# Side-chain substitutions in a minibinder against a Bacteroidota acyl-CoA thioesterase

A glutamate stands out among the largely hydrophobic side chains on one β-sheet face of the target, an acyl-CoA thioesterase from Bacteroidota. An 85-residue minibinder lays its first helix across this face and pairs its first strand with the sheet's edge. All structures and outcomes here are computed predictions, untested by experiment.

Target: MDQFASQGIGPILFREELIYHREVRLDEYVSVKIVLTKFNLANARFSFRHDVYKEDDVKAATVNVDGAWLDIKARKLVNIPEEWYVFMQHVPKADDYEEFDAL

Starting binder: EFVLRMKLVSDESDEHREPGAEVEEDESDLPDELAEVFVAFGIFPVARVLASMASGDREEASELAERLYREALERLYDALERLAR

In silico complex, binder last:
Amino acid sequence: MDQFASQGIGPILFREELIYHREVRLDEYVSVKIVLTKFNLANARFSFRHDVYKEDDVKAATVNVDGAWLDIKARKLVNIPEEWYVFMQHVPKADDYEEFDAL
Amino acid sequence: EFVLRMKLVSDESDEHREPGAEVEEDESDLPDELAEVFVAFGIFPVARVLASMASGDREEASELAERLYREALERLYDALERLAR
């Protein structure tokens, strides 16, 4: 908690959508496929889709999240390192990925 | 794709191991620290699914969800500390 605040920047999720398809059993393996679905170049806001699978590629759940990076000290979405944008170019993206550059 | 694989294991597992999350596929070419952020982001959704279960395994699923939340937070904080340096 204090360590996170002392570093000044952390992610914040402001929306989560959970869609159930099938029950997940304990003692199973699950796989989570993670793709970027939206990214805003102006403020580094992001959206991810998580597709959760059981064995044999049976879909169990979909989890969509929307988030941003927060300067905890300033309580603003600022101070996003330039290398962060480079990193986001390498993140796997959805077929319907949307990129925009607007506040 | 970035694919995370985990076994959903109760405390009663034969090895008494905490649930492990392994990167099974990583086409992203991310630096290790950023990849760990996405690992944590992959664990949180599973913990949410388990916490929402209404099946007969609800108590065990709740306990596992709590352990996954703790693991995800630890990995996230460790990764963010490295990225901030």
């Amino acid at each position: 908690m204090d360590q996170f605040a002392s570093q000044g920047i952390g992610p914040i999720l402001f929306r989560e959508e959970l869609i159930y398809h099938r029950e997940v059993r304990l003692d199973e393996y699950v796989s989570v496929k993670i793709v970027l679905t939206k990214f805003n170049l102006a403020n580094a806001r992001f959206s991810f889709r998580h597709d959760v699978y059981k064995e044999d590629d049976v879909k169990a759940a979909t989890v969509n999240v929307d988030g941003a990076w927060l300067d905890i000290k300033a309580r603003k979405l600022v101070n996003i390192p330039e290398e962060w944008y480079v990193f986001m170019q390498h993140v796997p993206k959805a077929d319907d990925y949307e990129e925009f550059d607007a506040l | 794709e970035f694919v995370l694989r985990m076994k959903l294991v109760s405390d009663e597992s034969d090895e008494h191991r905490e649930p492990g999350a392994e990167v099974e596929e990583d086409e992203s070419d991310l630096p290790d620290e950023l990849a760990e952020v996405f690992v944590a982001f992959g664990i949180f959704p599973v913990a949410r699914v388990l916490a929402s279960m209404a099946s007969g395994d609800r108590e065990e699923a709740s306990e596992l969800a709590e352990r996954l939340y703790r693991e995800a937070l630890e990995r996230l904080y460790d990764a963010l500390e490295r990225l901030a340096r």

Each design is compared with the reference, the best design so far. Substituted residues belong to the binder, and the partners they contact belong to the target.

## M6I/F38L/S55E

The binder's Met6 pairs through its backbone with target Val30, Phe38 rests on Val91, and Ser55 hydrogen-bonds to Glu23. Of the reference and this variant, neither is predicted to bind better, so the starting design stays. Ile6 keeps the pairing, Leu38 meets target Phe48 instead, and Glu55 lies against the like-charged Glu23. Gains and losses may cancel.

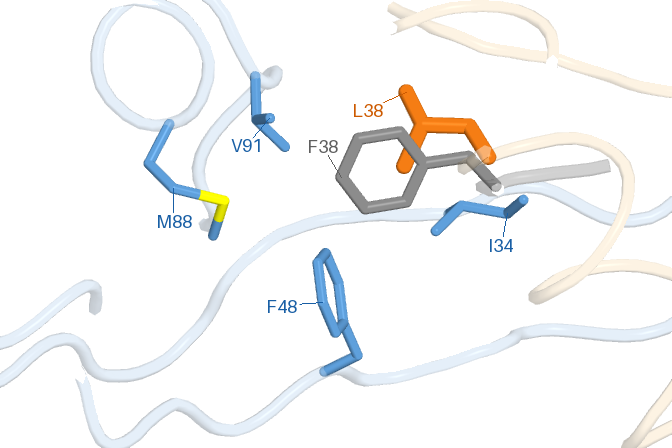
F38L near target Ile34, Phe48, Met88 and Val91, with the old side chain gray, the new one orange and target residues blue. Throughout, dashed lines are the polar contacts of just the one model drawn; some don't hold up in repeat predictions, and the text doesn't count them.

## R5I/L76V/Y77V

The binder's Arg5 contacts target Tyr29 and forms a salt bridge with target Glu55; in the second helix, Leu76 grazes Pro11 and Tyr77 lies on Phe4. Set against the reference, the variant is a weaker predicted binder and is dropped. Val76 gains contact with Pro11, but Ile5 only brushes the target and Val77 has no stable partner, suggesting that the shorter side chains fall short.

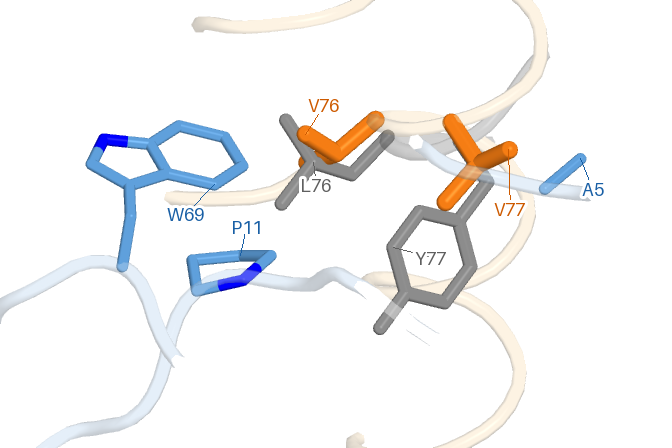
Y77V and L76V near target Ala5, Pro11 and Trp69, with the old binder superimposed on the new pose.

## F2L/K7R/F38Y

In the binder's strand, Phe2 pairs with and packs against target Ile34, and Lys7 lies on Tyr29; helical Phe38 touches Val91. These substitutions leave predicted binding about as it is and are not kept. Leu2 largely disengages, Arg7 retains Tyr29, and Tyr38 hydrogen-bonds to the Ile34 backbone, perhaps compensating.

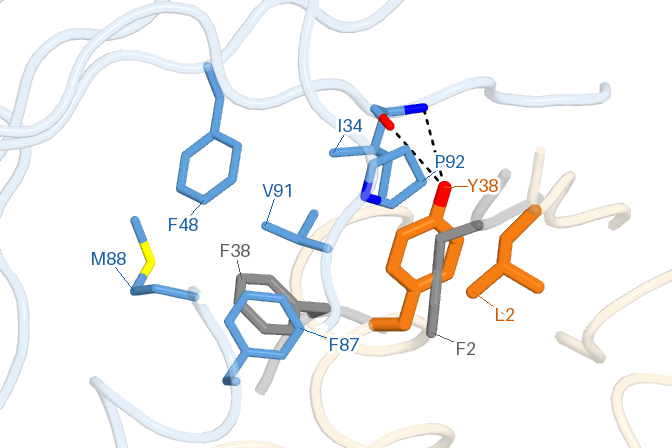
F38Y and F2L near target Ile34, Phe48, Phe87, Met88, Val91 and Pro92.

## R5L/L8Y/R48H

The binder's Arg5 and Arg48 form salt bridges with target Glu55 and Glu16, respectively. Leu8 pairs with the backbone of Asp27 and Glu28 and touches Val30. The calculations indicate that the substitutions disfavor complex formation, and the reference stands. The variant cannot be placed reliably, so lost charges and crowding by tyrosine are only possible explanations.

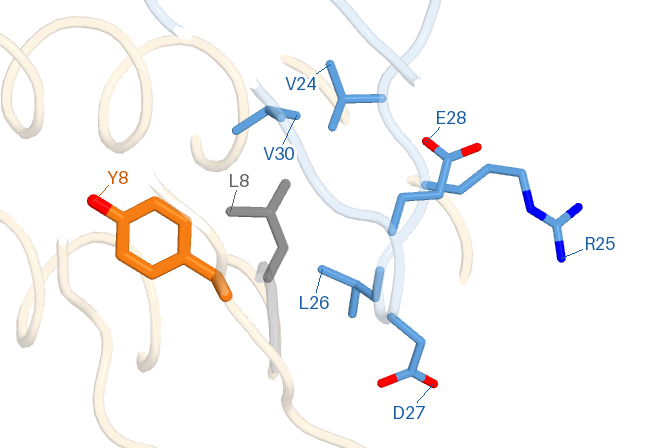
L8Y near target Val24 to Glu28 and Val30, with the variant superimposed on the earlier pose.

## L8I/L80V/E81V

Here Leu8, beside target Val30, changes along with Leu80, which contacts Phe4 and Trp69, and Glu81, which contacts Gln7. The binder's modelled hold loosens, and the variant is discarded. Its position is uncertain, leaving no contacts to interpret, though two new β-branched residues could destabilize the second helix.

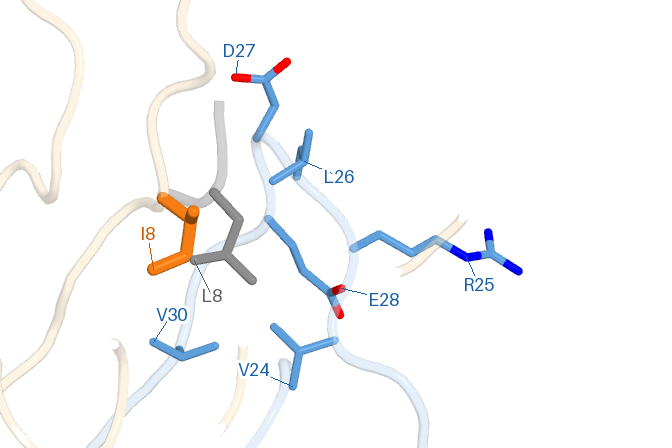
L8I near target Val24 to Glu28 and Val30.

## L4Q/L8A/R48F

The binder's Leu4 pairs with target Val32, Leu8 with Asp27 and Glu28, and Arg48 bridges to Glu16. The combination is predicted to be highly detrimental to binding and is not adopted. No dependable pose emerges. Stripping hydrophobic bulk from the strand while removing a salt bridge plausibly costs too much, but the effects cannot be separated.

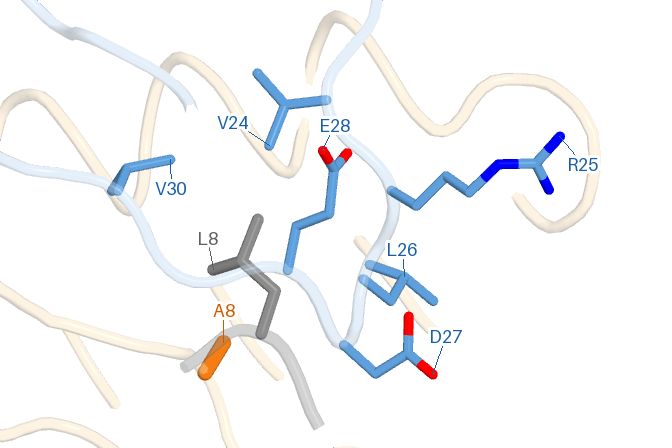
L8A near target Val24 to Glu28 and Val30.

## P31Y

Pro31, in the loop before the binder's first helix, has no persistent target contact. Of the two, the reference is by far the better predicted binder and remains. The variant's placement is unresolved, so contacts cannot explain this; proline's restricted backbone may set the loop's shape, or tyrosine may simply not fit.

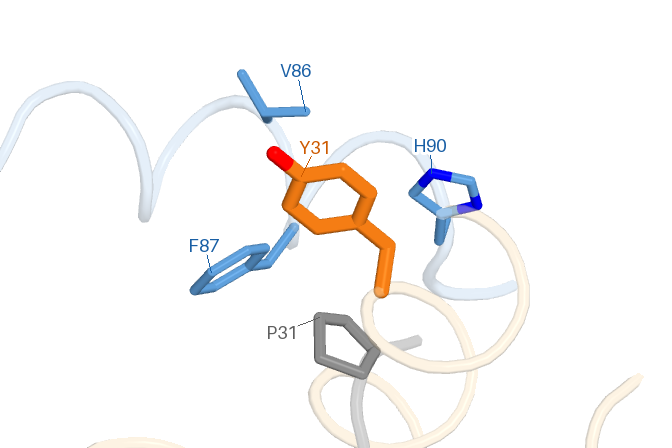
P31Y near target Val86, Phe87 and His90.

## M6L/L34I/Y77F

The binder's Met6 pairs with target Val30, Leu34 sits against Phe87, and Tyr77 against Phe4. Compared with the reference, the variant is expected to bind more weakly and is set aside. All three replacements keep their partners, and Leu6 adds packing on Val30, so the contacts do not account for the decline.

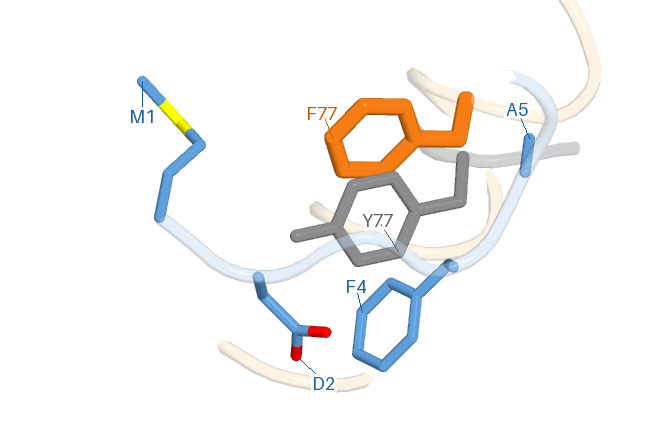
Y77F near target Met1, Asp2, Phe4 and Ala5.

## P45A/M53N/S55E

Pro45, within the binder's first helix, contacts target His50 and Val63. In the following loop, Met53 skims Tyr20, Glu23 and Val24, and Ser55 hydrogen-bonds to Glu23. The substitutions strengthen predicted binding, and this design becomes the reference.

Ala45 keeps proline's partners and may regularize the helix. Asn53 settles against target Tyr20 and Glu23 and hydrogen-bonds to the Arg22 backbone, while the main chains of both Asn53 and Glu55 bond with Val24. Fastening the two loops together probably outweighs repulsion between binder Glu55 and target Glu23, although no substitution can be credited alone.

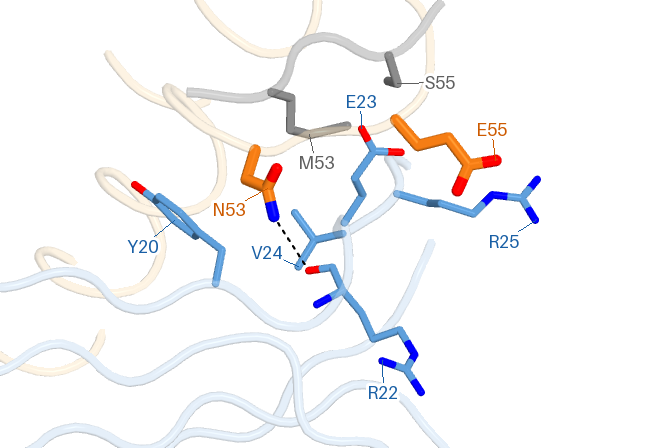
M53N and S55E near target Tyr20 and Arg22 to Arg25.

## E1W/S28Q/L80F

The binder's Glu1 lies on target Lys33, Ser28 grazes His90 and Pro92, and Leu80 now contacts Trp69 and Trp84. The calculations indicate less favorable complex formation, so the reference is retained. Trp1 adds Val35, Gln28 finds no lasting partner, and Phe80 trades Trp84 for Pro11. Binder Arg48 also loses packing on Glu16, suggesting that the added bulk shifts the fit.

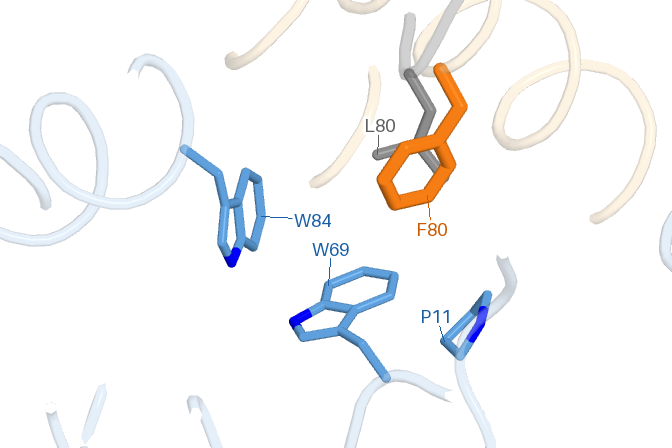
L80F near target Pro11, Trp69 and Trp84.

## L8F/N53F/L64N

The binder's Leu8 now touches target Val24 and Val30 besides pairing with Asp27 and Glu28, Asn53 bonds to Arg22 and Val24, and Leu64 brushes Leu26. The modelled hold loosens greatly, and the variant is dropped. Asn64 stays peripheral, but Phe8 keeps only the Asp27 pairing, Phe53 packs without hydrogen bonds, and binder Glu55 releases Val24. Aromatic bulk appears a poor exchange for these backbone bonds.

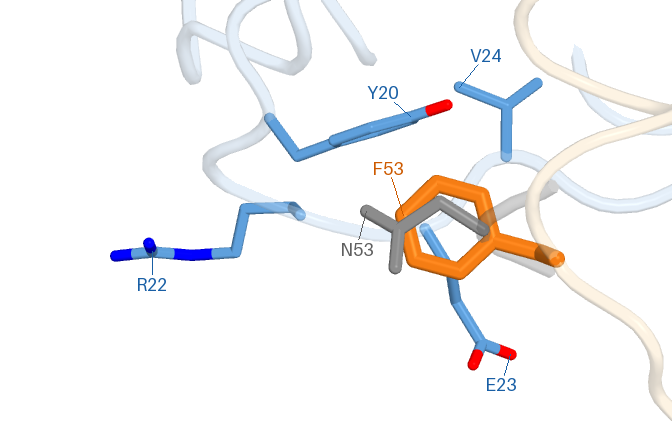
N53F near target Tyr20, Arg22, Glu23 and Val24.

## F44R

Phe44, in the binder's first helix, has no consistent partner. Its replacement is predicted to benefit binding and is carried forward. Arg44 lies along target Leu13 and forms a salt bridge with Glu16. Arginine probably suits this spot because its aliphatic stem covers the leucine while its charged tip reaches the carboxylate.

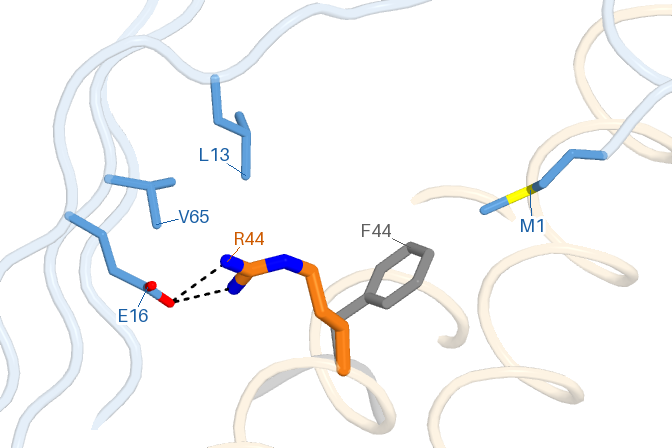
F44R near target Met1, Leu13, Glu16 and Val65.

## L4F/V37I/F38L

The binder's Leu4 pairs with target Val32, Val37 lacks a regular contact, and Phe38 touches Phe48 and Val91. Of the two designs, the variant is the better predicted binder and becomes the reference. Phe4 adds side-chain packing on Val32, Ile37 reaches Phe87, and Leu38 gains Ile34; binder Met6 also now packs on Val30. Since F38L appeared earlier in a neutral combination, the gain may reflect neighbors filling this hydrophobic patch together.

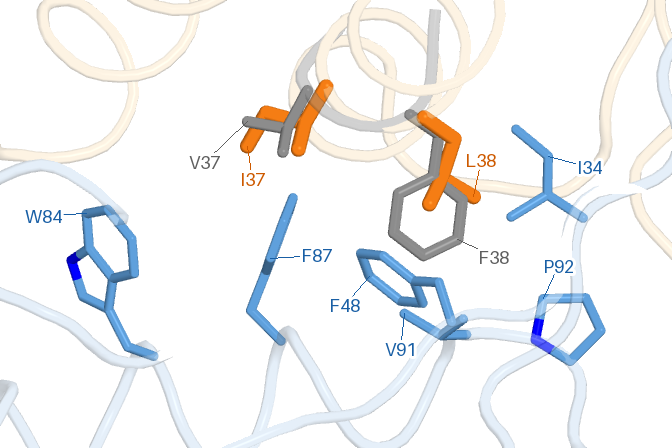
F38L and V37I near target Ile34, Phe48, Trp84, Phe87, Val91 and Pro92.

## R48L

The binder's Arg48 lies against target Glu16 and Leu18 and bridges to the glutamate. The variant is an approximately equivalent predicted binder, so arginine stays. Leu48 retains only Leu18. This salt bridge seems dispensable, perhaps because Arg44 can also pair with Glu16.

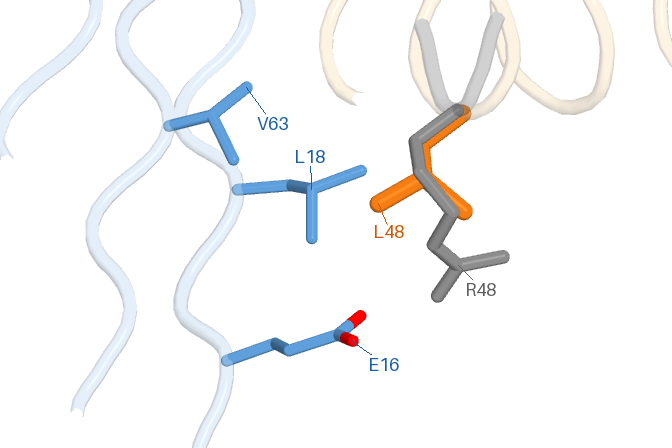
R48L near target Glu16, Leu18 and Val63.

## L76M

Leu76, in the binder's second helix, now rests on target Pro11. The substitution leaves predicted binding essentially unchanged and is not kept. Met76 makes the same contact, suggesting that either nonpolar side chain suffices.

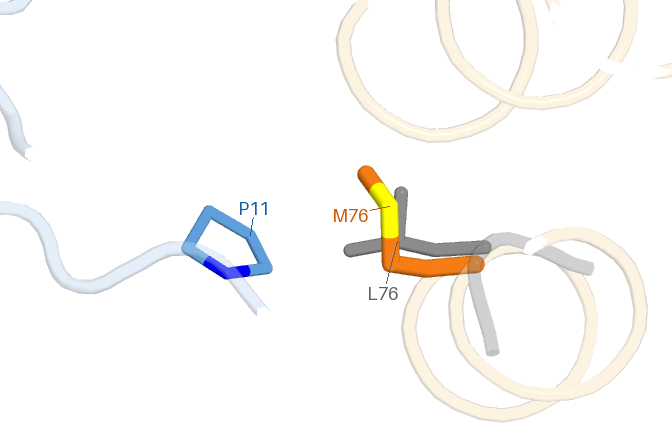
L76M beside target Pro11.

## M6I

The binder's Met6 both pairs with and packs against target Val30. The calculations indicate that isoleucine disfavors complex formation, and methionine stays. Ile6 preserves the backbone bond but loses the packing, probably for lack of reach. Methionine lacked this packing in the starting design, which may be why M6I passed unnoticed in the first combination.

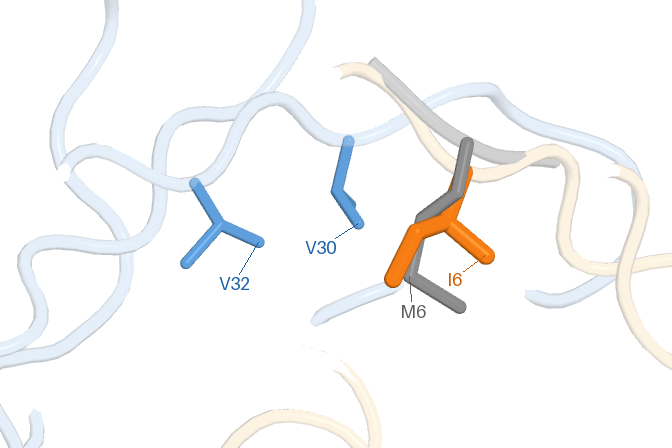
M6I near target Val30 and Val32.

## The resulting design

The best design combines L4F/V37I/F38L/F44R/P45A/M53N/S55E. It is predicted to bind far better than the starting design, with a confidently modelled interface.

Final binder: EFVFRMKLVSDESDEHREPGAEVEEDESDLPDELAEILVAFGIRAVARVLASNAEGDREEASELAERLYREALERLYDALERLAR

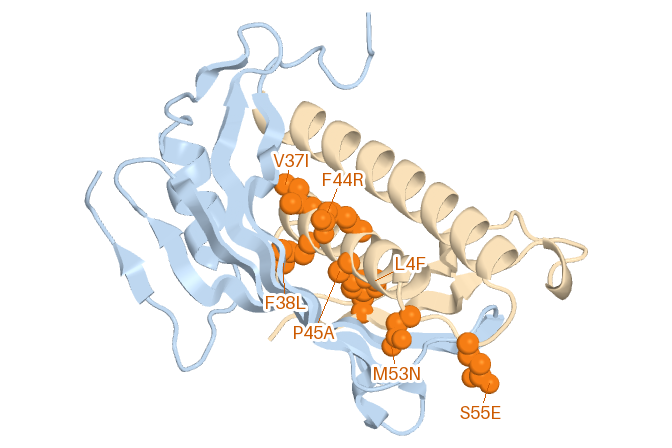
The final complex, with the target pale blue, the binder pale orange and substituted side chains as orange spheres.

## What the target asks of a binder

The predictions favor a strand paired with the target's edge from Asp27 to Ile34, with phenylalanine at binder position 4, methionine at 6 and leucine at 8. Along the first helix, they favor aliphatic residues at 34, 37 and 38 against target Ile34, Phe48, Phe87 and Val91, an aromatic at 41, arginine at 44 facing Leu13 and Glu16, and alanine at 45. Asn53 and Glu55 in the binder's loop secure the target backbone at Arg22 and Val24, while Tyr77 and Leu80 cover target Phe4, Trp69 and Trp84. Positions 48 and 76 show some latitude.

The predictions argue against tyrosine at binder position 31 and isoleucine at 6. Replacing Leu8 or Leu80, shortening Arg5, or making position 53 aromatic also accompanies weaker predicted binding, though only in combinations, so those cautions are less certain.